Scientist: The target is cytochrome c from Thiomonas sp. X19, and the site is a mostly helical surface where aromatic and aliphatic side chains lie among charged ones. How does a small binder cover the greasy parts while accommodating the charges?

The target sequence is: MFSFSPFEIMKNVLRSIVVASLLASAGAAHAEFAKPAQAVHYRKSVFYVMGHHTAILGAMLEGRIPFNAQRALSEAQIIEFMSHLPWRAFGPGTDVRGTDAKSSIWHERQRFQVDAQDLEQLTPKLTAAAQTGQLNPMRVVFGQTVKTCKSCHDSFRN

The 63-residue starting binder is: MKMTKEEKVLERLENAVKKFKKKKPSEKDLKKLIKLIKETRKVLKEDEMDDDDDEDPYEKWVL

Predicted structure:
Amino acid sequence: MFSFSPFEIMKNVLRSIVVASLLASAGAAHAEFAKPAQAVHYRKSVFYVMGHHTAILGAMLEGRIPFNAQRALSEAQIIEFMSHLPWRAFGPGTDVRGTDAKSSIWHERQRFQVDAQDLEQLTPKLTAAAQTGQLNPMRVVFGQTVKTCKSCHDSFRN
Amino acid sequence: MKMTKEEKVLERLENAVKKFKKKKPSEKDLKKLIKLIKETRKVLKEDEMDDDDDEDPYEKWVL
């Protein structure tokens, strides 16, 4: 399992403005993002790519493209994996030019982290629903997942 | 028949996800993954622009 344990990674990397190595190549403990702009580019990239796969899955579940159970499972697995990746890039000092994120992320850290945890808890359920190969379980969990995405965006995206 | 740039990069991403679900990634693996994610976005945005997209199809999913 790819473990981006938010507690361990965030704590260890916050000393240096967060780049886990995760934290640099073997044996070096320095920030995963040498400059704040790199953190912005990384998290925007993660969200863009995750959004692409979410859109594909949504299109299948809403009947806009043909449903394929194996493909839906693959999409859910990609979404689940990526749902752990962006949070490390919101460290101190990364509220800089080029971000679409509201500064409230850095002032309301606990609320932001709850939204991140909610997504991280939902995406394994999305994968489990996709493993059934059945549209209705997937539609239910997908709807919950999208509501979590929207909640975070309403609170924290410009 | 031929895979597009987009299809190739998405296949690489899918393969990376499958690999790292089976085995925890090293620090070097994570750096490579970060680079792949950035490359994937670049390809996806580039392909989108080449198609004269009137609106961003992923807007509701991007933070």
């Amino acid at each position: 399992m790819f473990s981006f344990s938010p507690f361990e990674i965030m704590k260890n990397v916050l000393r240096s403005i967060v780049v886990a190595s995760l934290l640099a190549s073997a044996g070096a403990a320095h920030a995963e993002f040498a400059k704040p702009a790199q953190a912005v580019h990384y998290r925007k990239s993660v969200f863009y790519v995750m959004g692409h796969h979410t859109a594909i899955l949504g299109a299948m579940l809403e009947g806009r493209i043909p449903f394929n159970a194996q493909r839906a499972l693959s999409e859910a697995q990609i979404i689940e994996f990526m749902s752990h990746l962006p949070w490390r890039a919101f460290g101190p000092g990364t509220d800089v030019r080029g971000t679409d994120a509201k500064s409230s992320i850095w002032h309301e850290r606990q609320r932001f982290q709850v939204d991140a945890q909610d997504l991280e808890q939902l995406t394994p359920k999305l994968t489990a629903a996709a493993q059934t190969g059945q549209l209705n379980p997937m539609r239910v969990v997908f709807g919950q997942t999208v509501k979590t995405c929207k909640s975070c965006h309403d609170s924290f995206r410009n | 028949m031929k895979m597009t740039k987009e299809e190739k990069v998405l296949e690489r991403l899918e393969n990376a996800v499958k690999k790292f679900k089976k085995k925890k990634p090293s620090e070097k693996d994570l750096k490579k993954l970060i680079k792949l994610i950035k490359e994937t976005r670049k390809v996806l945005k580039e392909d989108e622009m080449d198609d004269d997209d009137d609106e961003d199809p992923y807007e509701k999913w991007v933070l």

Colleague: It lays two helices and a tail loop across that surface. All structures and outcomes here are computed predictions, untested by experiment. Each swap changes the binder, and each variant is compared with the parent sequence, the best design so far.

Scientist: Is the p.Ile34Lys, p.Ile37Ala, p.Glu48Lys variant worth synthesizing for tighter binding?

Colleague: No, it is predicted to bind worse, with no reliable placement. In the parent's second helix, Ile34 touches target Glu32 and Tyr42, Ile37 covers target Ser45, Val46 and Met82, and Glu48 hydrogen-bonds to target Tyr48. Losing hydrophobic bulk may contribute.

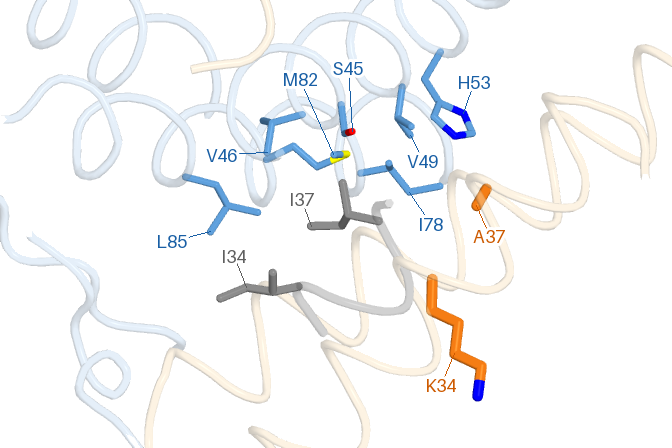
The p.Ile37Ala and p.Ile34Lys swaps are overlaid on the parent's pose near target Ser45, Val46 and Met82, with old side chains gray, new ones orange and target residues blue. In every panel, a dashed line is a polar contact in that particular model; the text goes by what most predictions agree on, which may be fewer bonds.

Scientist: Would p.Glu6Leu, p.Lys24Glu and p.Tyr58Trp hurt binding?

Colleague: Yes, they are predicted to hurt, leaving the pose uncertain. Glu6 and Lys24 make little or no contact, whereas the tail's Tyr58 lies against target Tyr48, Gly51, His52 and Ala55. A larger ring may fit poorly there.

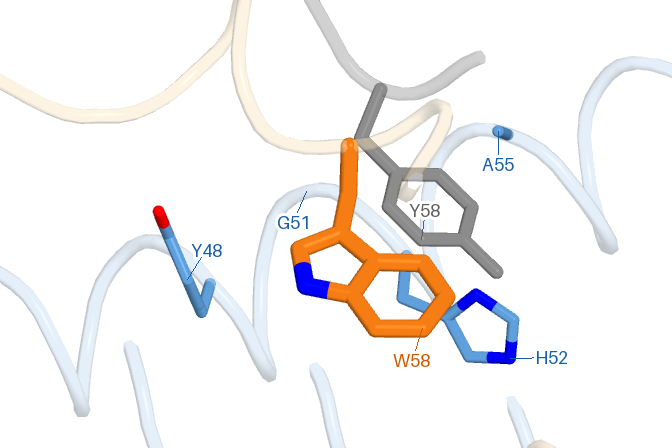
The p.Tyr58Trp swap appears with target Tyr48, Gly51, His52 and Ala55.

Scientist: Is binding preserved with p.Leu10Met and p.Val62Ala?

Colleague: Yes, essentially preserved in the model. In the first helix, Met10 settles against target His53 and Ile78, where leucine only grazes His52 and His53. Position 62 loses target Phe47, perhaps offsetting that gain. The parent stays.

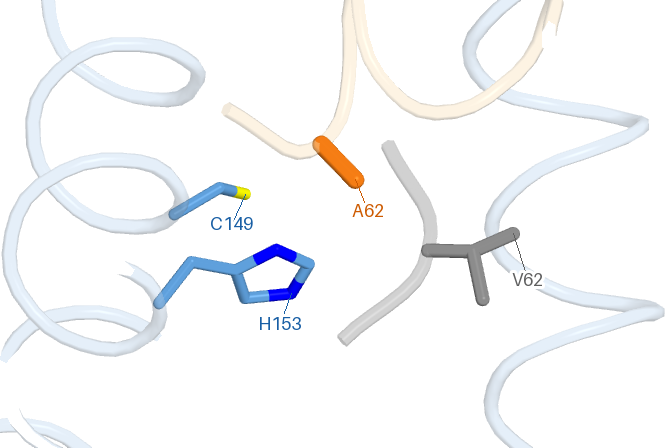
The p.Val62Ala swap appears near target Cys149 and His153, with the parent overlaid on the new pose.

Scientist: Would I regret ordering p.Glu6Ser, p.Ile37Trp and p.Asp56Met?

Colleague: Probably; predicted binding worsens and no dependable pose emerges. Tryptophan may crowd Ile37's place beside target Val46 and Met82, though the swap at Asp56, which touches target Tyr48, could also matter.

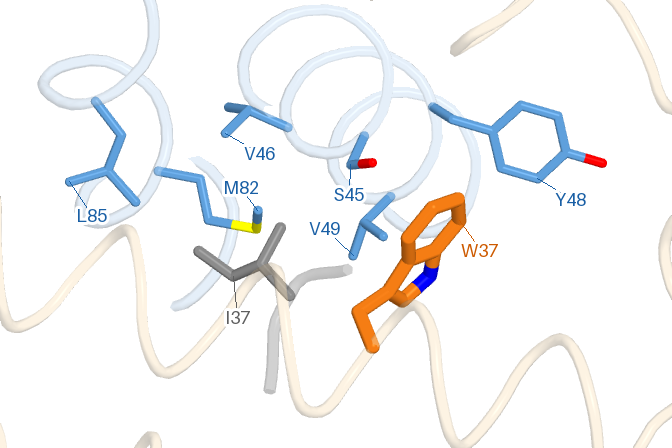
The p.Ile37Trp swap is overlaid on the parent's pose near target Ser45, Val46 and Met82.

Scientist: Would p.Arg41Lys and p.Leu63Met be a step backward?

Colleague: Yes, modelled binding worsens, and the placement is unclear. Lysine retains the positive charge that Arg41 holds close to target Lys44. Methionine replaces a branched terminal leucine that meets target Phe47, Cys152 and His153. These contacts don't single out a cause.

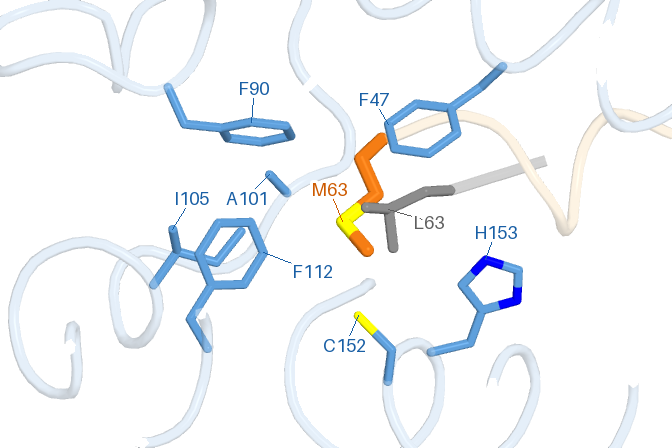
The p.Leu63Met swap appears with target Phe47, Cys152 and His153.

Scientist: Is p.Glu14Ile with p.Val17Ile and p.Lys21His worth making?

Colleague: No, expect weaker binding, without a trustworthy pose. The new side chains are ill suited to keeping Glu14's hydrogen bond to target Ser74 or Lys21's salt bridge to target Glu80. Position 17 also grows against target Ile78 and Phe81.

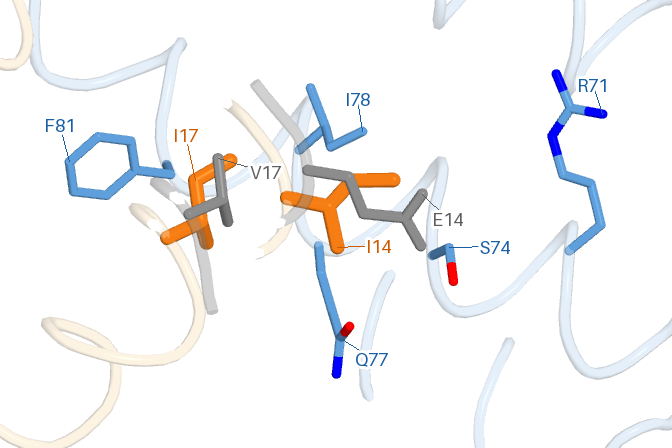
The p.Val17Ile and p.Glu14Ile swaps appear with target Ser74, Ile78 and Phe81.

Scientist: Would p.Lys21Arg, p.Arg41Tyr and p.Asp51Ser hurt the binder's hold?

Colleague: No, they are predicted to help greatly. Arg21 keeps the salt bridge to target Glu80 and adds Gln77. Tyr41 rests against target His41, Ser45 and Tyr48, removing the like charge beside Lys44, which plausibly contributes. Ser51 makes no lasting contact. The pose shifts and tail contacts rearrange, so credit belongs to the set. This becomes the parent sequence.

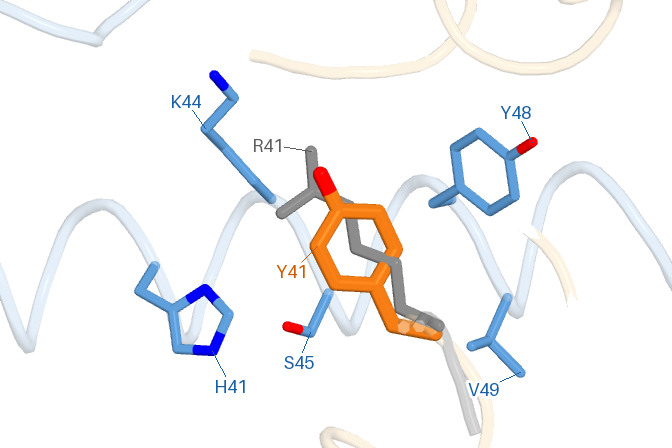
The p.Arg41Tyr swap appears with target His41, Lys44, Ser45 and Tyr48.

Scientist: Does binding survive p.Arg21Thr, p.Tyr41Phe and p.Val62Asp?

Colleague: No, it drops sharply in the prediction, and the pose becomes unreliable. Threonine cannot form the salt bridge to target Glu80, phenylalanine lacks tyrosine's hydroxyl, and aspartate puts charge where Val62 meets target Lys44 and Tyr48. Any could contribute.

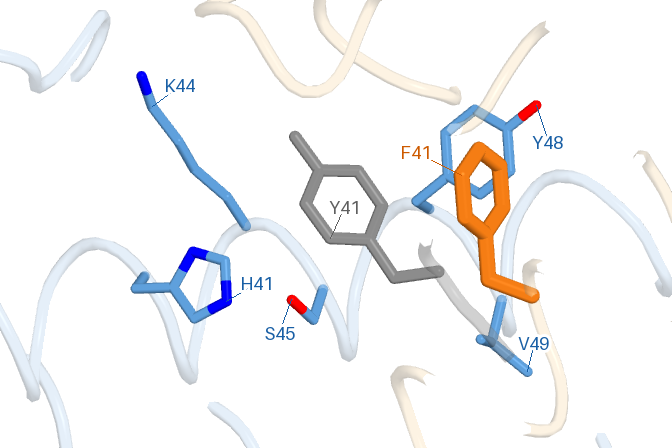
The p.Tyr41Phe swap appears with target His41, Ser45 and Tyr48.

Scientist: Are p.Leu13Val and p.Tyr41Trp an order I'd regret?

Colleague: Probably; computed binding gets much worse. Val13 loses leucine's light contacts with target Val49 and Met82. Trp41 keeps tyrosine's partners and adds target Lys44, but the pose shifts, binder Leu44 leaves target Val49, and the tail loses backbone hydrogen bonds. The bigger ring may displace the binder.

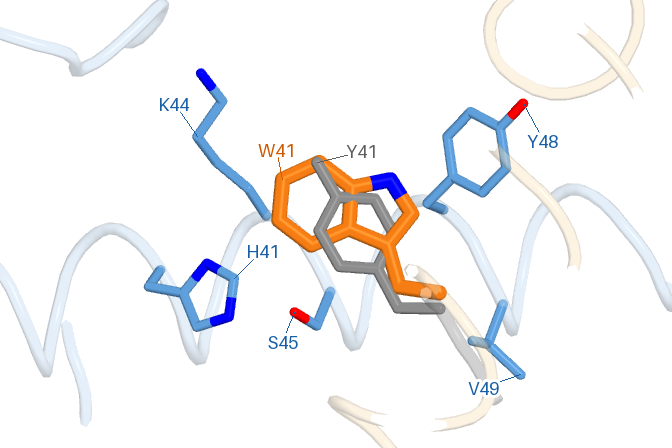
The p.Tyr41Trp swap appears with target His41, Lys44, Ser45 and Tyr48.

Scientist: Would p.Leu30Gln and p.Lys42Glu set the binder back?

Colleague: No, they are a predicted step forward. Gln30 only brushes target Arg88, as leucine does. Glu42 hydrogen-bonds to target His41, where lysine has no stable partner, and binder Glu48 gains packing with target Tyr48. The new bond may explain the gain, though neither swap is isolated. Both enter the parent sequence.

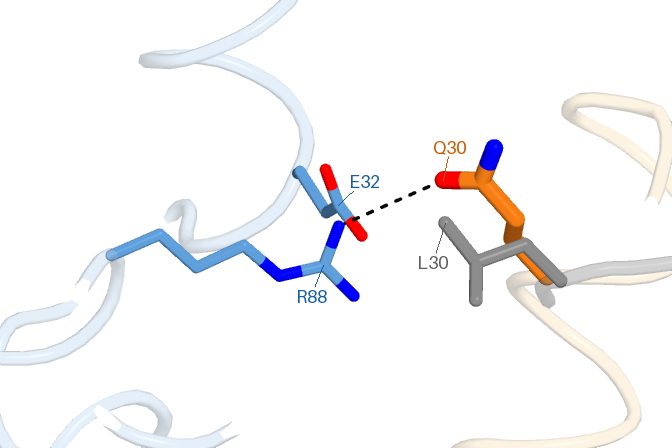
The p.Leu30Gln swap appears with target Glu32 and Arg88.

Scientist: Is p.Glu14Gln with p.Phe20His and p.Trp61Phe worth synthesizing?

Colleague: Probably not; predicted binding looks unchanged. Gln14 keeps the bond to target Ser74 but loses Ile78, and His20 still meets target Phe81. Phe61 retains target Cys149 and His153, trading Lys150 for Val146 and adding a backbone hydrogen bond to His153.

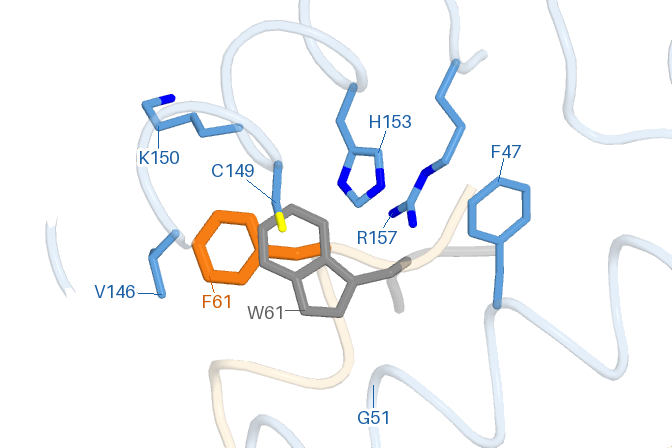
The p.Trp61Phe swap appears with target Val146, Cys149, Lys150 and His153.

Scientist: Would p.Glu14Lys and p.Tyr41Glu do harm?

Colleague: Yes, the predicted loss is large. Lys14 gives up the hydrogen bond to target Ser74. Glu41 gains one to target Ser45, but target His41 loses contact with binder positions 38, 41 and 42. The ring may help hold that patch together.

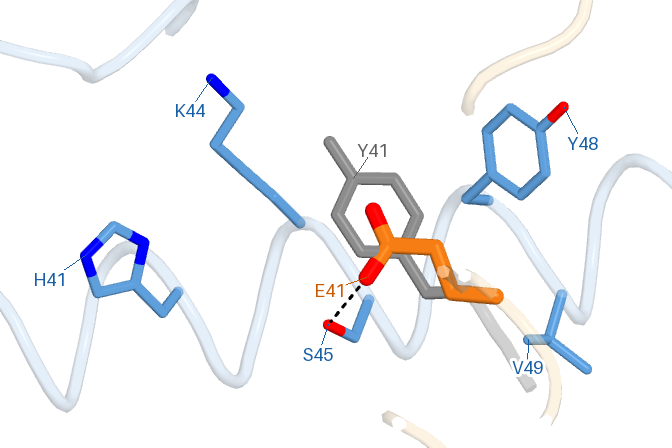
The p.Tyr41Glu swap appears with target His41, Ser45 and Tyr48.

Scientist: Is binding preserved with p.Phe20His, p.Asp29Glu and p.Trp61Phe?

Colleague: Yes, essentially, according to the model. His20 keeps target Phe81, and position 29 stays out of the interface. Phe61 only skims target Cys149, His153 and Arg157, so tryptophan's closer fit seems dispensable.

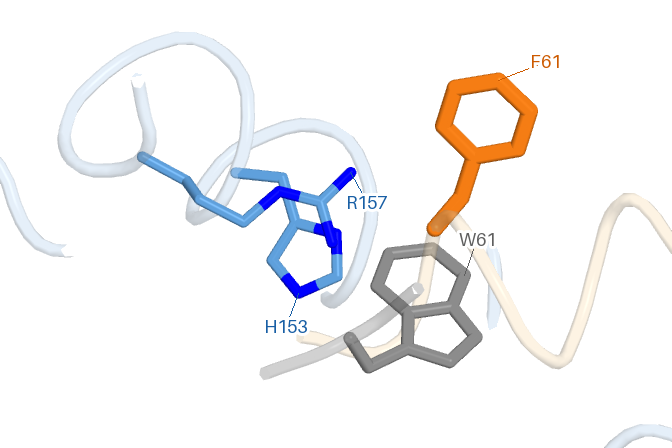
The p.Trp61Phe swap appears near target His153 and Arg157, with the parent overlaid on the new pose.

Scientist: Would I regret p.Glu14Gln and p.Asp52Gly?

Colleague: Not really; expected binding is unchanged. Gln14 keeps both target Ser74 and Ile78, suggesting that hydrogen bonding matters more here than charge. Loop position 52 has no lasting partner either way.

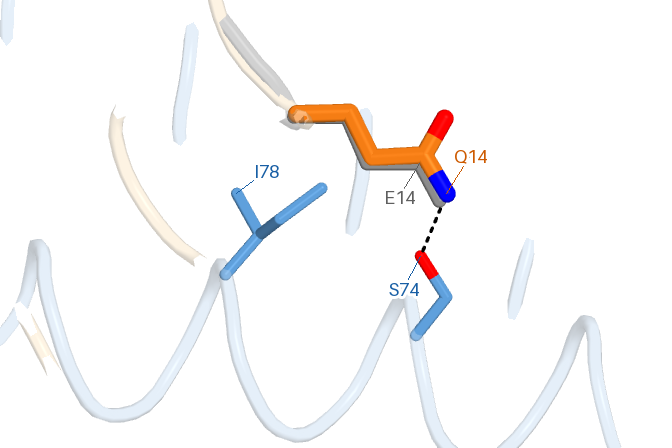
The p.Glu14Gln swap appears with target Ser74 and Ile78.

Scientist: Would p.Leu10Ile, p.Val17Leu and p.Tyr58Trp be a step backward?

Colleague: Yes, a large one in the prediction, with no credible pose. Leu10 touches target His52, and Val17 sits against target Ile78 and Phe81. Tyr58 now meets target Thr54, Ala55, Phe142 and Val146 and hydrogen-bonds to Glu62. Reshaping these side chains may spoil close fits.

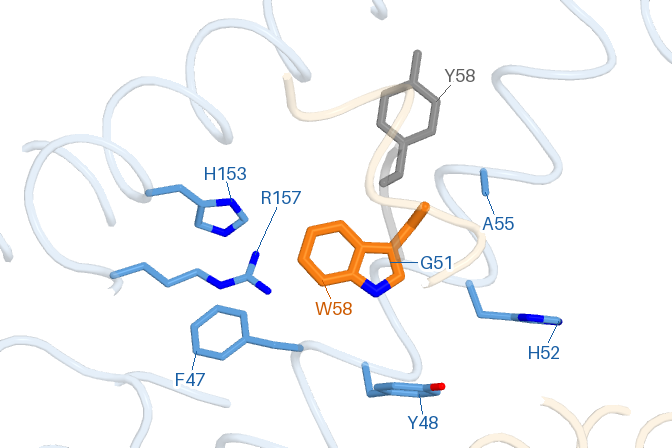
The p.Tyr58Trp swap appears with target Tyr48, Gly51, His52 and Ala55.

Scientist: Is p.Glu14Gln with p.Arg21Lys and p.Leu63Gln worth making?

Colleague: No, it is predicted to bind worse. Gln14, tolerated elsewhere, keeps its hydrogen bond. Lys21 loses the salt bridge to target Glu80, and polar Gln63 leaves target Phe47, Phe90 and Arg157 for Lys44 and Asp100. Those two swaps are likelier causes.

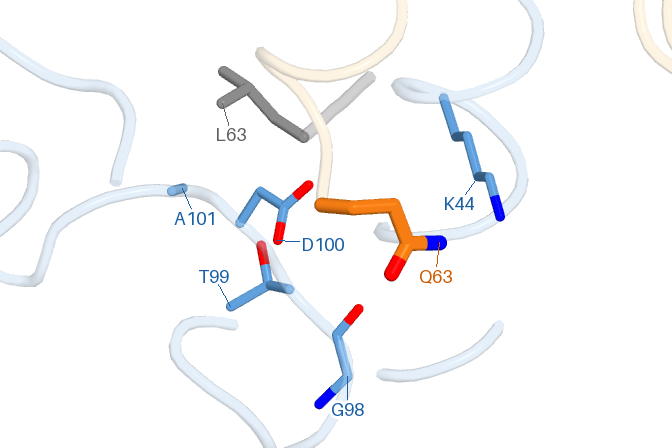
The p.Leu63Gln swap appears near target Lys44 and Asp100, with the parent overlaid on the new pose.

Scientist: Would p.Glu48Ile and p.Met49Lys hurt?

Colleague: No, the model shows no real effect. Ile48 loses the hydrogen bond to target Tyr48, but binder Asp56 supplies one, perhaps compensating. Position 49 remains without steady contact.

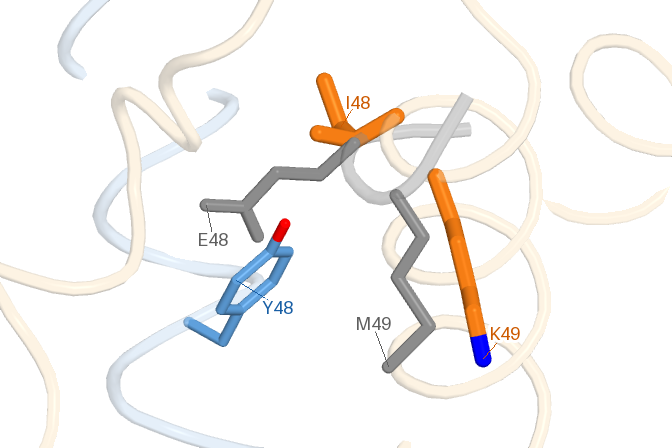
The p.Glu48Ile and p.Met49Lys swaps appear with target Tyr48.

Scientist: Does binding hold with p.Leu13Pro, p.Leu33Ile and p.Glu48Ala?

Colleague: No, predicted binding falls steeply, and the placement is unresolved. Leu13 makes only light contacts, but proline may break its helix. The other swaps reshape Leu33's contact with target Phe81 and remove Glu48's bond to target Tyr48.

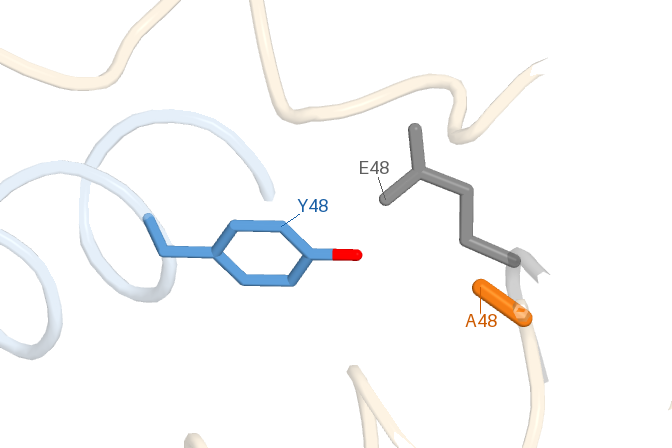
The p.Glu48Ala swap appears with target Tyr48.

Scientist: Would I regret ordering just p.Phe20His and p.Trp61Phe?

Colleague: Not really; modelled binding stays level. His20 maintains contact with target Phe81, while Phe61 meets target Val146, Cys149 and His153. Both positions apparently accept another ring. The parent stays.

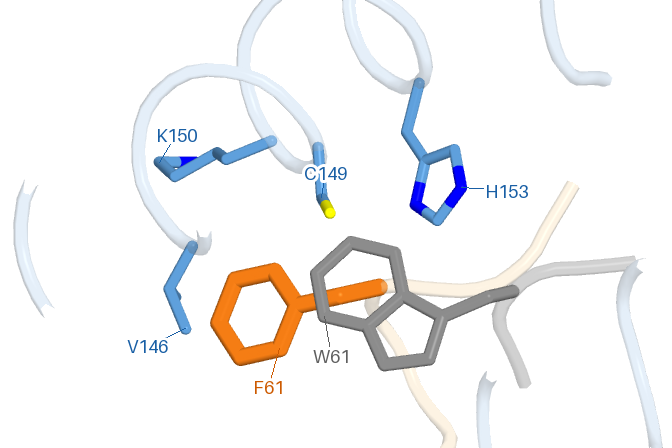
The p.Trp61Phe swap appears near target Val146, Cys149 and His153, with the parent overlaid on the new pose.

Scientist: Which design comes out best?

Colleague: The one carrying p.Lys21Arg, p.Leu30Gln, p.Arg41Tyr, p.Lys42Glu and p.Asp51Ser. It is predicted to bind far better than the start, with a confidently modelled interface.

Its sequence is: MKMTKEEKVLERLENAVKKFRKKKPSEKDQKKLIKLIKETYEVLKEDEMDSDDDEDPYEKWVL

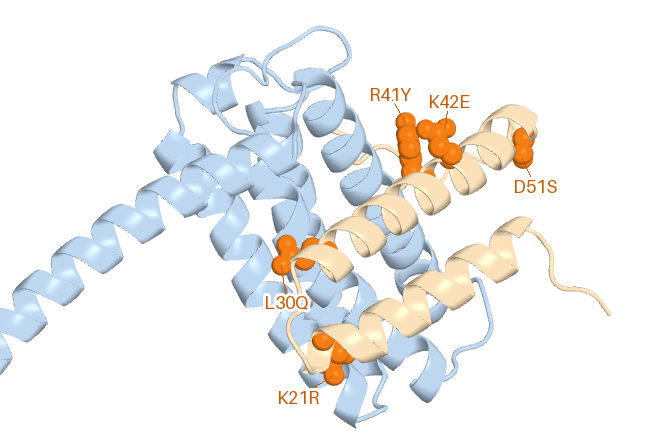
The final complex shows the target in pale blue, the binder in pale orange and side chains differing from the start as orange spheres.

Scientist: So what does this target want from a binder?

Colleague: The predictions favor a hydrophobic middle, with binder Val17, Leu33, Ile37 and Leu44 covering the patch formed by target Val46, Val49, Ile78, Phe81 and Met82. They favor Tyr41 against target His41, Ser45 and Tyr48, and in the tail, Tyr58 near target Phe142 and Leu63 against target Phe47 and Phe90.

Around these, they favor matched polar partners: glutamate or glutamine at 14 for target Ser74, Arg21 for target Glu80, and Glu42 for target His41. Positions 20 and 61 tolerate other rings, and the bond from 48 appears replaceable.

Because the swaps come in groups, individual warnings are inferences. The predictions discourage replacing Tyr41, enlarging 17 or 58, resizing 37, putting proline in the first helix, making 63 polar, and giving up the polar bonds at 14 and 21.